Designing a minibinder against a DUF4357 domain-containing protein

The binder covers a patch of strand, short helix and loop on a DUF4357 domain-containing protein from Actinomycetes, a surface that includes a tryptophan, several arginines and a run of glycines and alanines. The binder itself is an 82-residue minibinder built from helices and strands.

Target sequence, possibly a single domain of the protein: MEITLVIDDELVIDGLRRKEPLRVRVVVDVADQPSAPAQPVGPPKGPLAPLMARGDLQVGERLYWRRPRLGKTFIAVVLASGELEINGRRYQSPSDAASACAGGAANGWTAWRRERDGTPLNKLR

Starting binder: DMELYRLLDRIFREVDDEYRVKAVEIEGNSIYVEVLDEKGYSIEYEFPRYAYSYFRDPKFLKEISENPEEKLKEFLERFLNQ

Structure prediction before any mutation:
């Protein structure tokens, strides 16, 4: 297992703009080995399907949402069905997945980032 | 709370039309707002819960729309220093 230190530019800029203490979070990514369930389903459906068809998202690809206030980073895995999976639960849209993580109203297109390059989903839509 | 989400998303878009609210949570006596800024960075704001009544006030919203960055900063500083 290889461990890469990743420093999130969001934390640095946020601290500088707000005169608040800078918080550097070391993210240890266990890359490239998502557990994909058996794939009996047909083509992907739902709001991520177009992105998957273009190759902007792949089955098994990880999305992340870093939430420093909660001390958590949520990971969602793209399923062959077009759903997102978080901790064994499936969500039919990015916003459903984000709202489950937030405990309130959330916009998954702005919350989730593609793990491989940090791109927010709204840039891929 | 979708009403609060829509109000705050509108307010932050007045500050910068490329801003996008990511999430709004009410927890205890605080409203937490996570915002995606124009460069793709995340900013988190904490407002007191009673700020909700200000966000719904047409007079406050008008003041924000006329000078959004200064008025929102003034509002945040007033409540964050309490």
């Amino acid at each position: 297992m290889e461990i890469t230190l990743v420093i999130d530019d969001e934390l640095v800029i946020d601290g500088l703009r707000r005169k608040e203490p800078l918080r550097v979070r070391v993210v240890v990514d266990v890359a490239d080995q998502p557990s994909a369930p058996a794939q009996p389903v047909g083509p992907p459906k739902g709001p991520l399907a177009p992105l998957m068809a273009r190759g902007d998202l792949q089955v098994g690809e990880r999305l992340y949402w870093r939430r420093p206030r909660l001390g958590k980073t949520f990971i969602a895995v793209v399923l062959a069905s077009g759903e997102l999976e978080i901790n064994g639960r499936r969500y039919q849209s990015p916003s459903d997945a984000a709202s489950a993580c937030a405990g309130g109203a959330a916009n998954g297109w702005t919350a989730w980032r593609r793990e491989r390059d940090g791109t927010p989903l709204n840039k891929l839509r | 709370d979708m009403e609060l989400y829509r109000l705050l998303d509108r307010i932050f878009r007045e500050v910068d039309d490329e801003y996008r609210v990511k999430a709004v949570e009410i927890e205890g006596n605080s409203i937490y707002v996570e915002v995606l800024d124009e460069k793709g960075y995340s900013i988190e704001y904490e407002f007191p819960r009673y700020a909700y009544s200000y966000f719904r006030d047409p007079k406050f919203l008008k003041e924000i729309s006329e000078n959004p960055e200064e008025k929102l900063k003034e509002f945040l500083e007033r409540f964050l220093n309490q």

Every structure and every effect on binding described here is computed, not measured. Each round edits the best design so far, called the reference, and is compared with it. The first reference is the starting binder, which has no reliably predicted position on the target.

1. What does E34L do, exchanging an acid for a hydrophobic side chain on the binder's second strand? Result: the variant ranks worse and is set aside. Neither it nor the reference is placed with confidence, so no contact explains the loss.

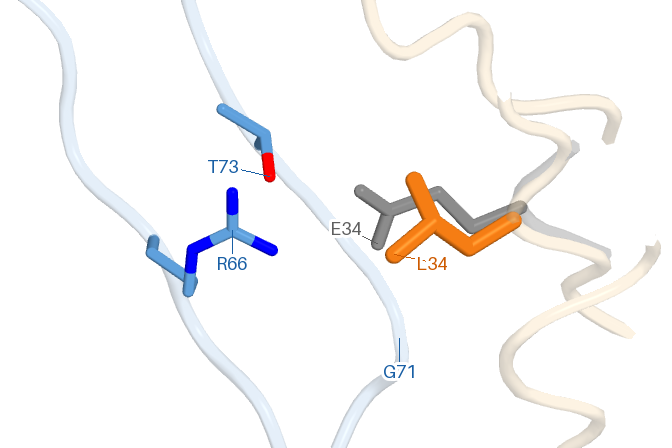
E34L near target Arg66, Gly71 and Thr73, with the old binder laid onto the new pose, the old side chain gray, the new one orange and target residues blue. The close-ups each come from a single predicted structure, whose polar contacts are dashed; the text counts only contacts that most of the models share.

2. How does the binder respond to V24W, a much larger side chain on its first strand? Result: predicted affinity decreases, and Val24 stays. The binding position is uncertain with either residue, which leaves the cause open.

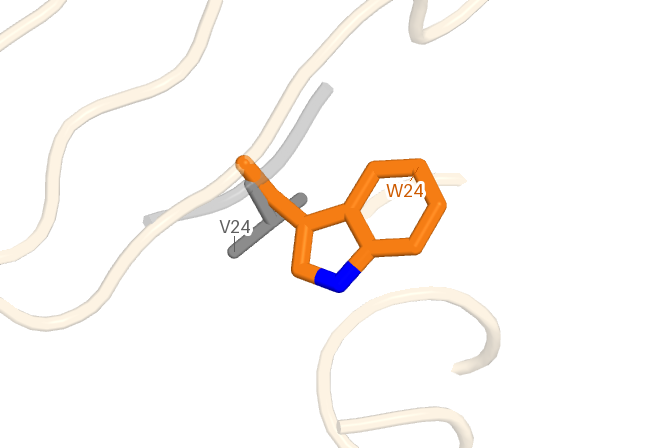
V24W, with the old binder laid onto the new pose and no target residue close enough to draw.

3. What follows from Y5F, which removes a hydroxyl from the binder's first helix? Result: a predicted gain, and this becomes the reference. The binder now takes a definite position, with Phe5 against target Ala105, Ala106 and Asn107. A plain aromatic ring probably suits these alanines better than one bearing a hydroxyl, which needs water or a polar partner.

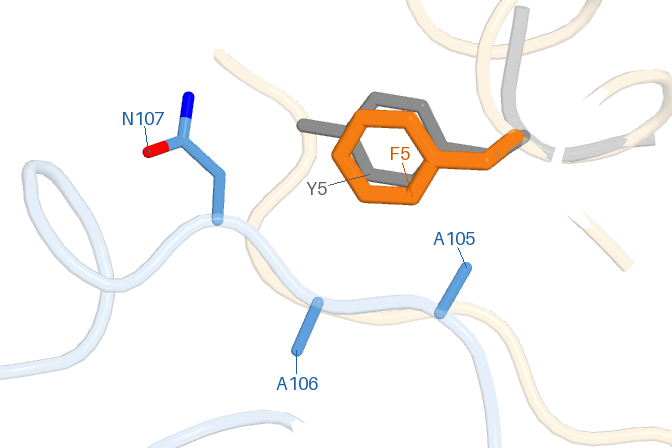
Y5F beside target Ala105, Ala106 and Asn107.

4. What happens when F5W in the helix is paired with E44Y on the third strand? Result: a large predicted loss, so neither is kept. In the reference, binder Phe5 lies on the target loop and binder Glu44 forms a salt bridge with target Arg69; the variant has no dependable placement. The larger ring, the missing charge or both could be responsible.

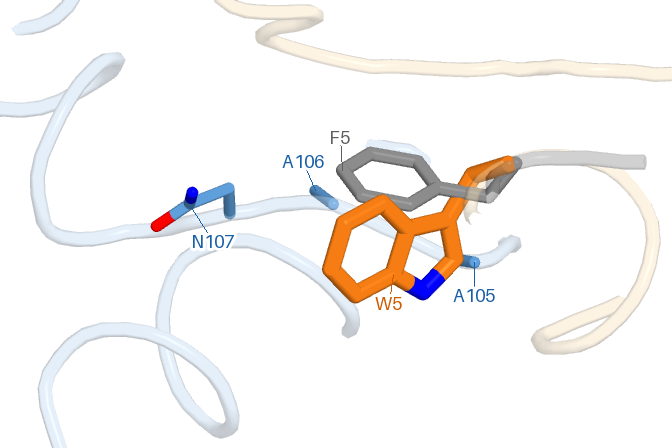
F5W beside target Ala105, Ala106 and Asn107.

5. How does A23Y, a ring in place of a methyl group on the first strand, compare? Result: it ranks far worse and is dropped. Binder Ala23 nestles against target Trp65 and Ala106, whereas the tyrosine variant cannot be confidently positioned. The space probably admits only a small side chain.

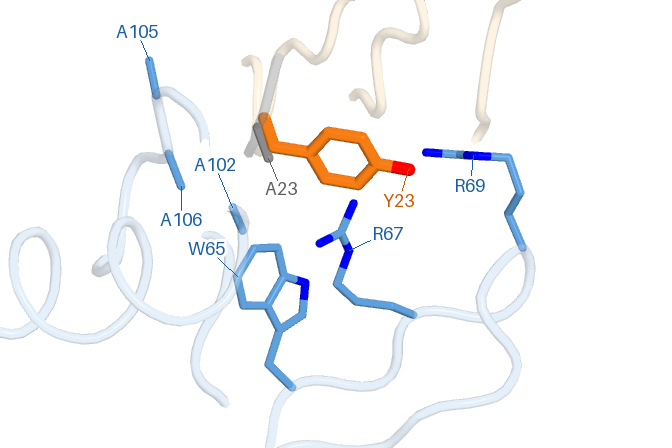
A23Y among target Trp65, Arg67, Ala105 and Ala106.

6. What comes of E25Y, farther along the same strand? Result: the edit is expected to reduce affinity, and Glu25 remains. This binder glutamate forms salt bridges with target Arg67 and Arg69 and touches target Ala102. With tyrosine the pose becomes uncertain, plausibly because a neutral ring cannot balance the arginines' charge.

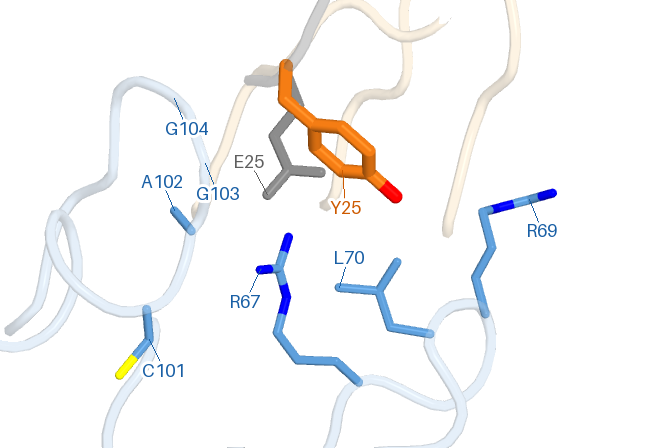
E25Y near target Arg67, Arg69, Ala102 and Gly103.

7. What is the combined effect of D1Y at the binder's N-terminus and F5D in its helix? Result: predicted affinity decreases sharply, and both are discarded. Binder Asp1 only grazes target Ala105, while binder Phe5 rests along that loop; after the edits, no reliable pose remains. Trading the ring for a charge is the likelier cause, though the edits are not tested separately.

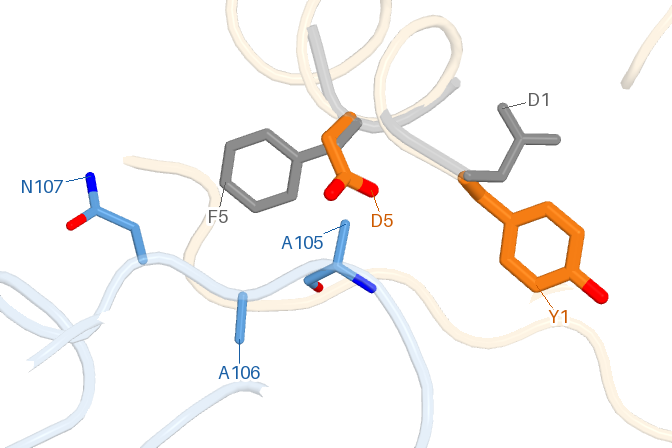
F5D and D1Y near target Ala105, Ala106 and Asn107, with the variant laid onto the earlier design's pose.

8. Where does K22I lead, replacing a positive charge on the first strand with a branched hydrocarbon? Result: a large predicted gain, giving a new reference. Binder Lys22 touches target Thr110 and Ala111 but holds its charge near target Arg113. Ile22 keeps that packing and the backbone hydrogen bond to target Asn107, and also reaches target Trp65. Less repulsion and a better nonpolar fit probably both help. The pose shifts too: binder Glu25 gains a hydrogen bond to the backbone of target Gly103, and binder Ser42 one to target Arg113. Meanwhile binder Phe5 leaves target Asn107, and binder Val21 loses its backbone hydrogen bond to target Thr110.

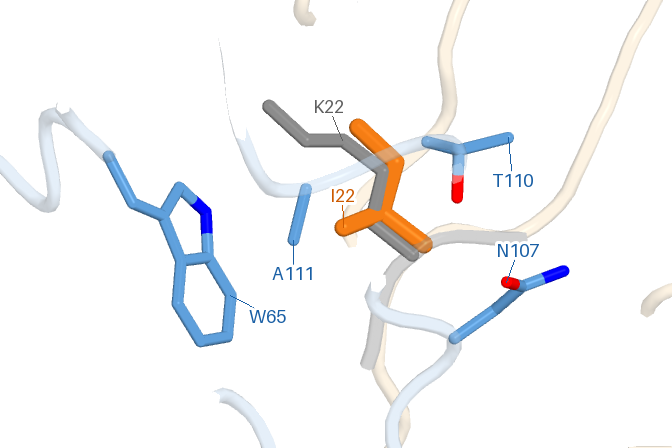
K22I among target Trp65, Asn107, Thr110 and Ala111.

9. What does shortening a first-strand side chain with V24A do? Result: the ranking is about the same, so Val24 stays. Either binder residue makes a backbone hydrogen bond with target Ala105, which may be why the trimming matters little. Elsewhere, the helix gains some packing and binder Glu44 loses a salt bridge to target Arg67.

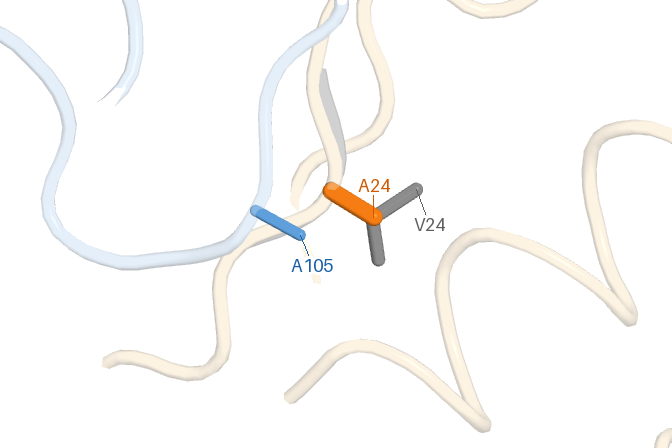
V24A beside target Ala105.

10. How does Y32F, removing a hydroxyl on the second strand, fare? Result: predicted affinity is essentially unchanged, and the edit is not carried forward. Both rings lie against target Arg69, suggesting that the hydroxyl adds little to this contact.

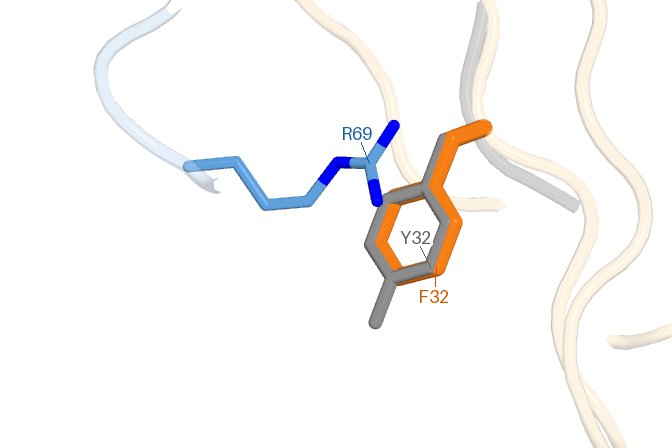
Y32F beside target Arg69.

11. What about M2I, a swap of hydrophobic residues at the start of the first helix? Result: neither a predicted gain nor a loss, and the reference stands. Methionine and isoleucine alike only brush target Ala105, as befits a position at the rim of the interface.

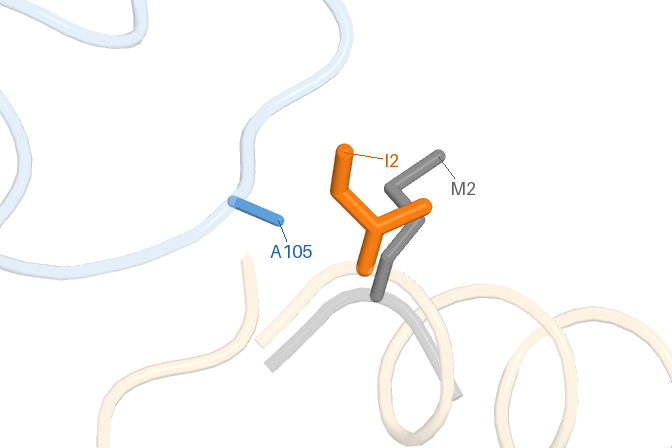
M2I beside target Ala105.

12. What happens when A23E adds an acid to the first strand? Result: the variant ranks far worse, and Ala23 is retained. The alanine's fit against target Trp65 and Ala106 gives way to an uncertain pose. Tyrosine and glutamate differ chemically but are both larger than alanine, which points to limited room.

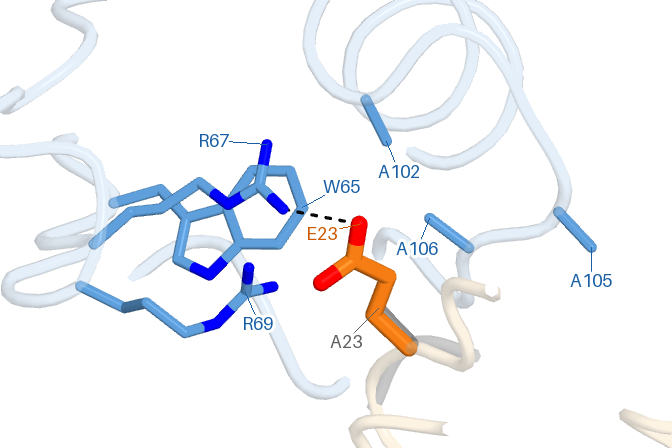
A23E among target Trp65, Arg67, Arg69 and Ala106.

13. How does the neighboring position take the aromatic edit I22Y? Result: a large predicted loss, so Ile22 stays. The binder's isoleucine fits among target Trp65, Thr110 and Ala111, while the tyrosine variant has no trustworthy placement. A long, rigid ring with a polar tip may be the wrong shape for this site.

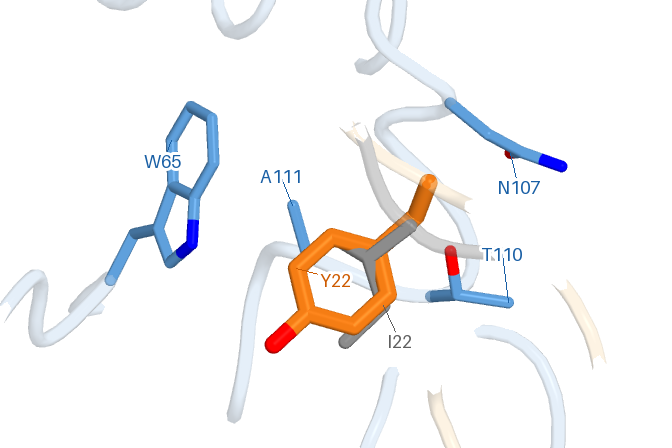
I22Y among target Trp65, Asn107, Thr110 and Ala111.

14. What is the effect of S42A, which takes a hydroxyl off the third strand? Result: it ranks about level with the reference and is not adopted. Binder Ser42 hydrogen-bonds to target Arg113, which alanine scarcely reaches. That bond may be worth little, or renewed contact between binder Phe5 and target Asn107 may offset it.

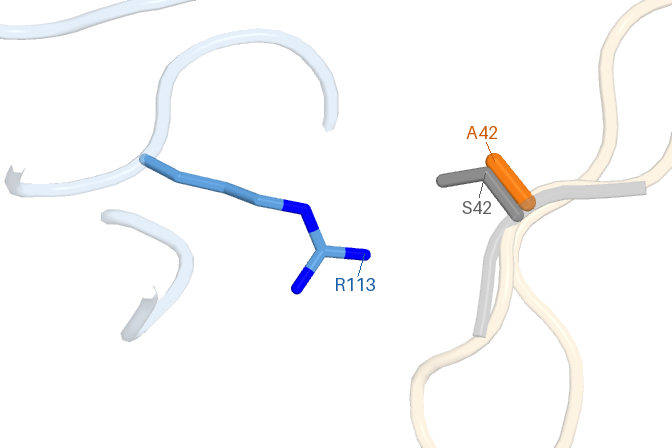
S42A beside target Arg113.

15. What does E25W do, putting an indole ring on the first strand? Result: predicted affinity decreases steeply, and the edit is rejected. Binder Glu25 pairs with target Arg67 and Arg69 and bonds to the backbone of target Gly103; with tryptophan, the binder's position is unresolved. As with tyrosine, a ring seems a poor substitute for the carboxylate.

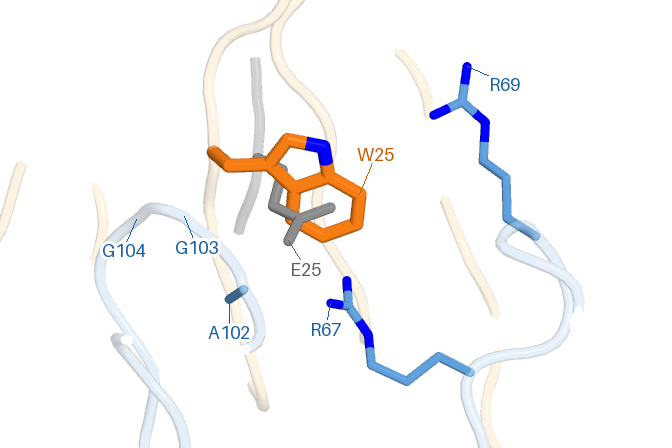
E25W near target Arg67, Arg69 and Gly103.

16. How do V21M on the first strand and S42T on the third perform together? Result: predicted affinity increases, and both enter the reference. Binder Val21 only skims target Asn107 and Thr110, whereas Met21 makes a backbone hydrogen bond to Thr110. Binder Thr42 preserves serine's bond to target Arg113. Binder Met2 and Phe5 gain packing on the target loop, while binder Glu44 loses its salt bridges to target Arg67 and Arg69. A subtle reseating may explain the gain, but neither edit can be credited alone.

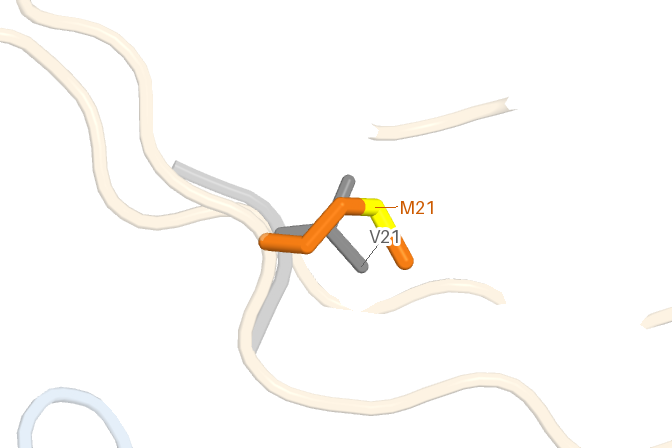
V21M, with the old binder laid onto the new pose and no target residue near enough to draw.

17. What follows when E25R reverses a charge on the first strand? Result: it is expected to reduce affinity greatly, so Glu25 is kept. The glutamate's links to target Arg67, Arg69 and Gly103 give way to an unreliable pose. Repulsion probably contributes, but every replacement tried here shares the loss of the negative charge.

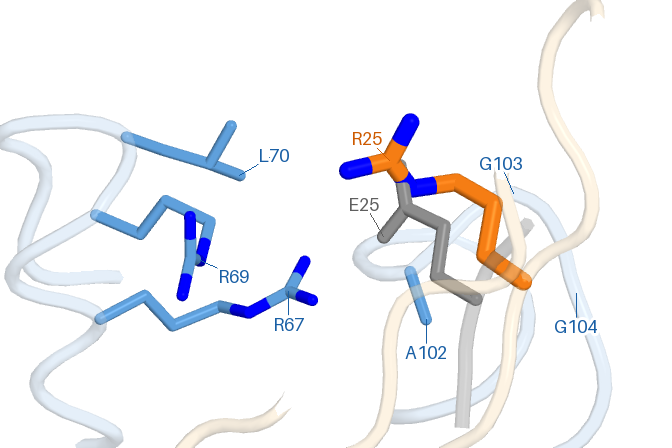
E25R near target Arg67, Arg69 and Gly103.

18. What do I22W on the first strand and E34L on the second do jointly? Result: the pair ranks far worse and is dropped. In the reference, binder Ile22 packs against target Trp65, while binder Glu34 hydrogen-bonds to that tryptophan and forms a salt bridge with target Arg67. The variant cannot be placed reliably. Crowding and lost polar contacts are both plausible, given the earlier predicted losses with I22Y and with E34L alone.

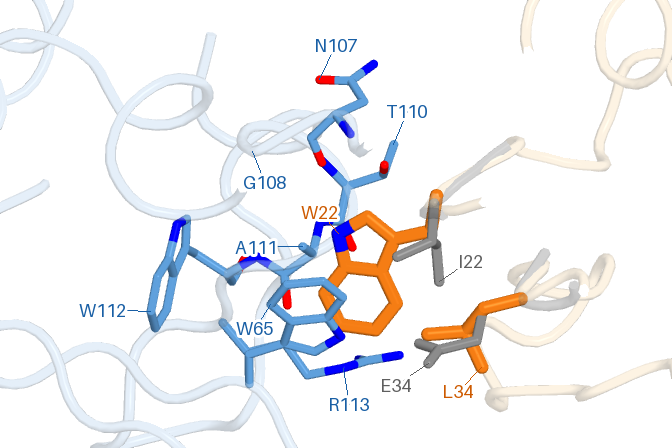
I22W and E34L near target Trp65, Asn107, Thr110 and Ala111, with the variant laid onto the earlier design's pose.

19. How does Y41N, a small amide in place of a third-strand ring, compare? Result: predicted affinity holds roughly steady, and the reference is unchanged. Either residue makes only glancing contact with target Arg113, so this side chain appears to contribute little.

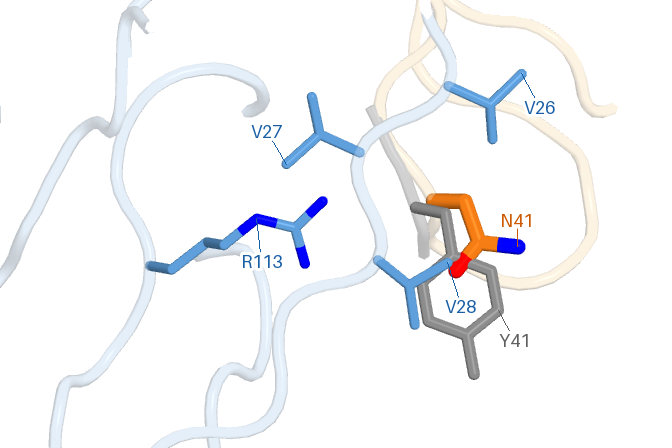
Y41N with target Val26, Val27, Val28 and Arg113, the old binder laid onto the new pose.

The best design is the reference from round 16. It carries Y5F, V21M, K22I and S42T, and ranks far better than the start, with a confidently predicted interface.

Final binder: DMELFRLLDRIFREVDDEYRMIAVEIEGNSIYVEVLDEKGYTIEYEFPRYAYSYFRDPKFLKEISENPEEKLKEFLERFLNQ

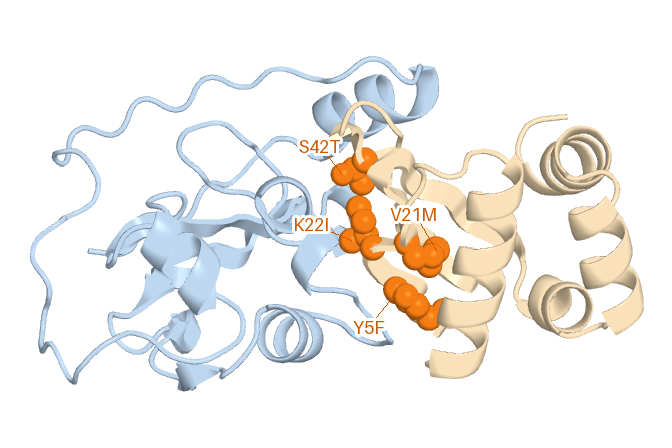
The final complex, with the target pale blue, the binder pale orange and side chains that differ from the start shown as orange spheres.

Against this target, the predictions favor a binder strand that pairs its backbone with target Ala105 and Asn107. That strand does best with a branched aliphatic residue at position 22, against target Trp65, Thr110 and Ala111; a small residue at 23; and an acid at 25, facing target Arg67 and Arg69. Around this core, the predictions favor binder Phe5 on the alanine loop, binder Glu34 beside target Trp65 and Arg67, and binder Met21 and Thr42 taken together.

Binder positions 2, 32 and 41 tolerate the edits tried, and 24 and 42 accept alanine. The predictions disfavor lysine or large aromatics at 22, larger side chains at 23, tryptophan at 24, polar residues at 5, and removal of the acid at 25 or 34.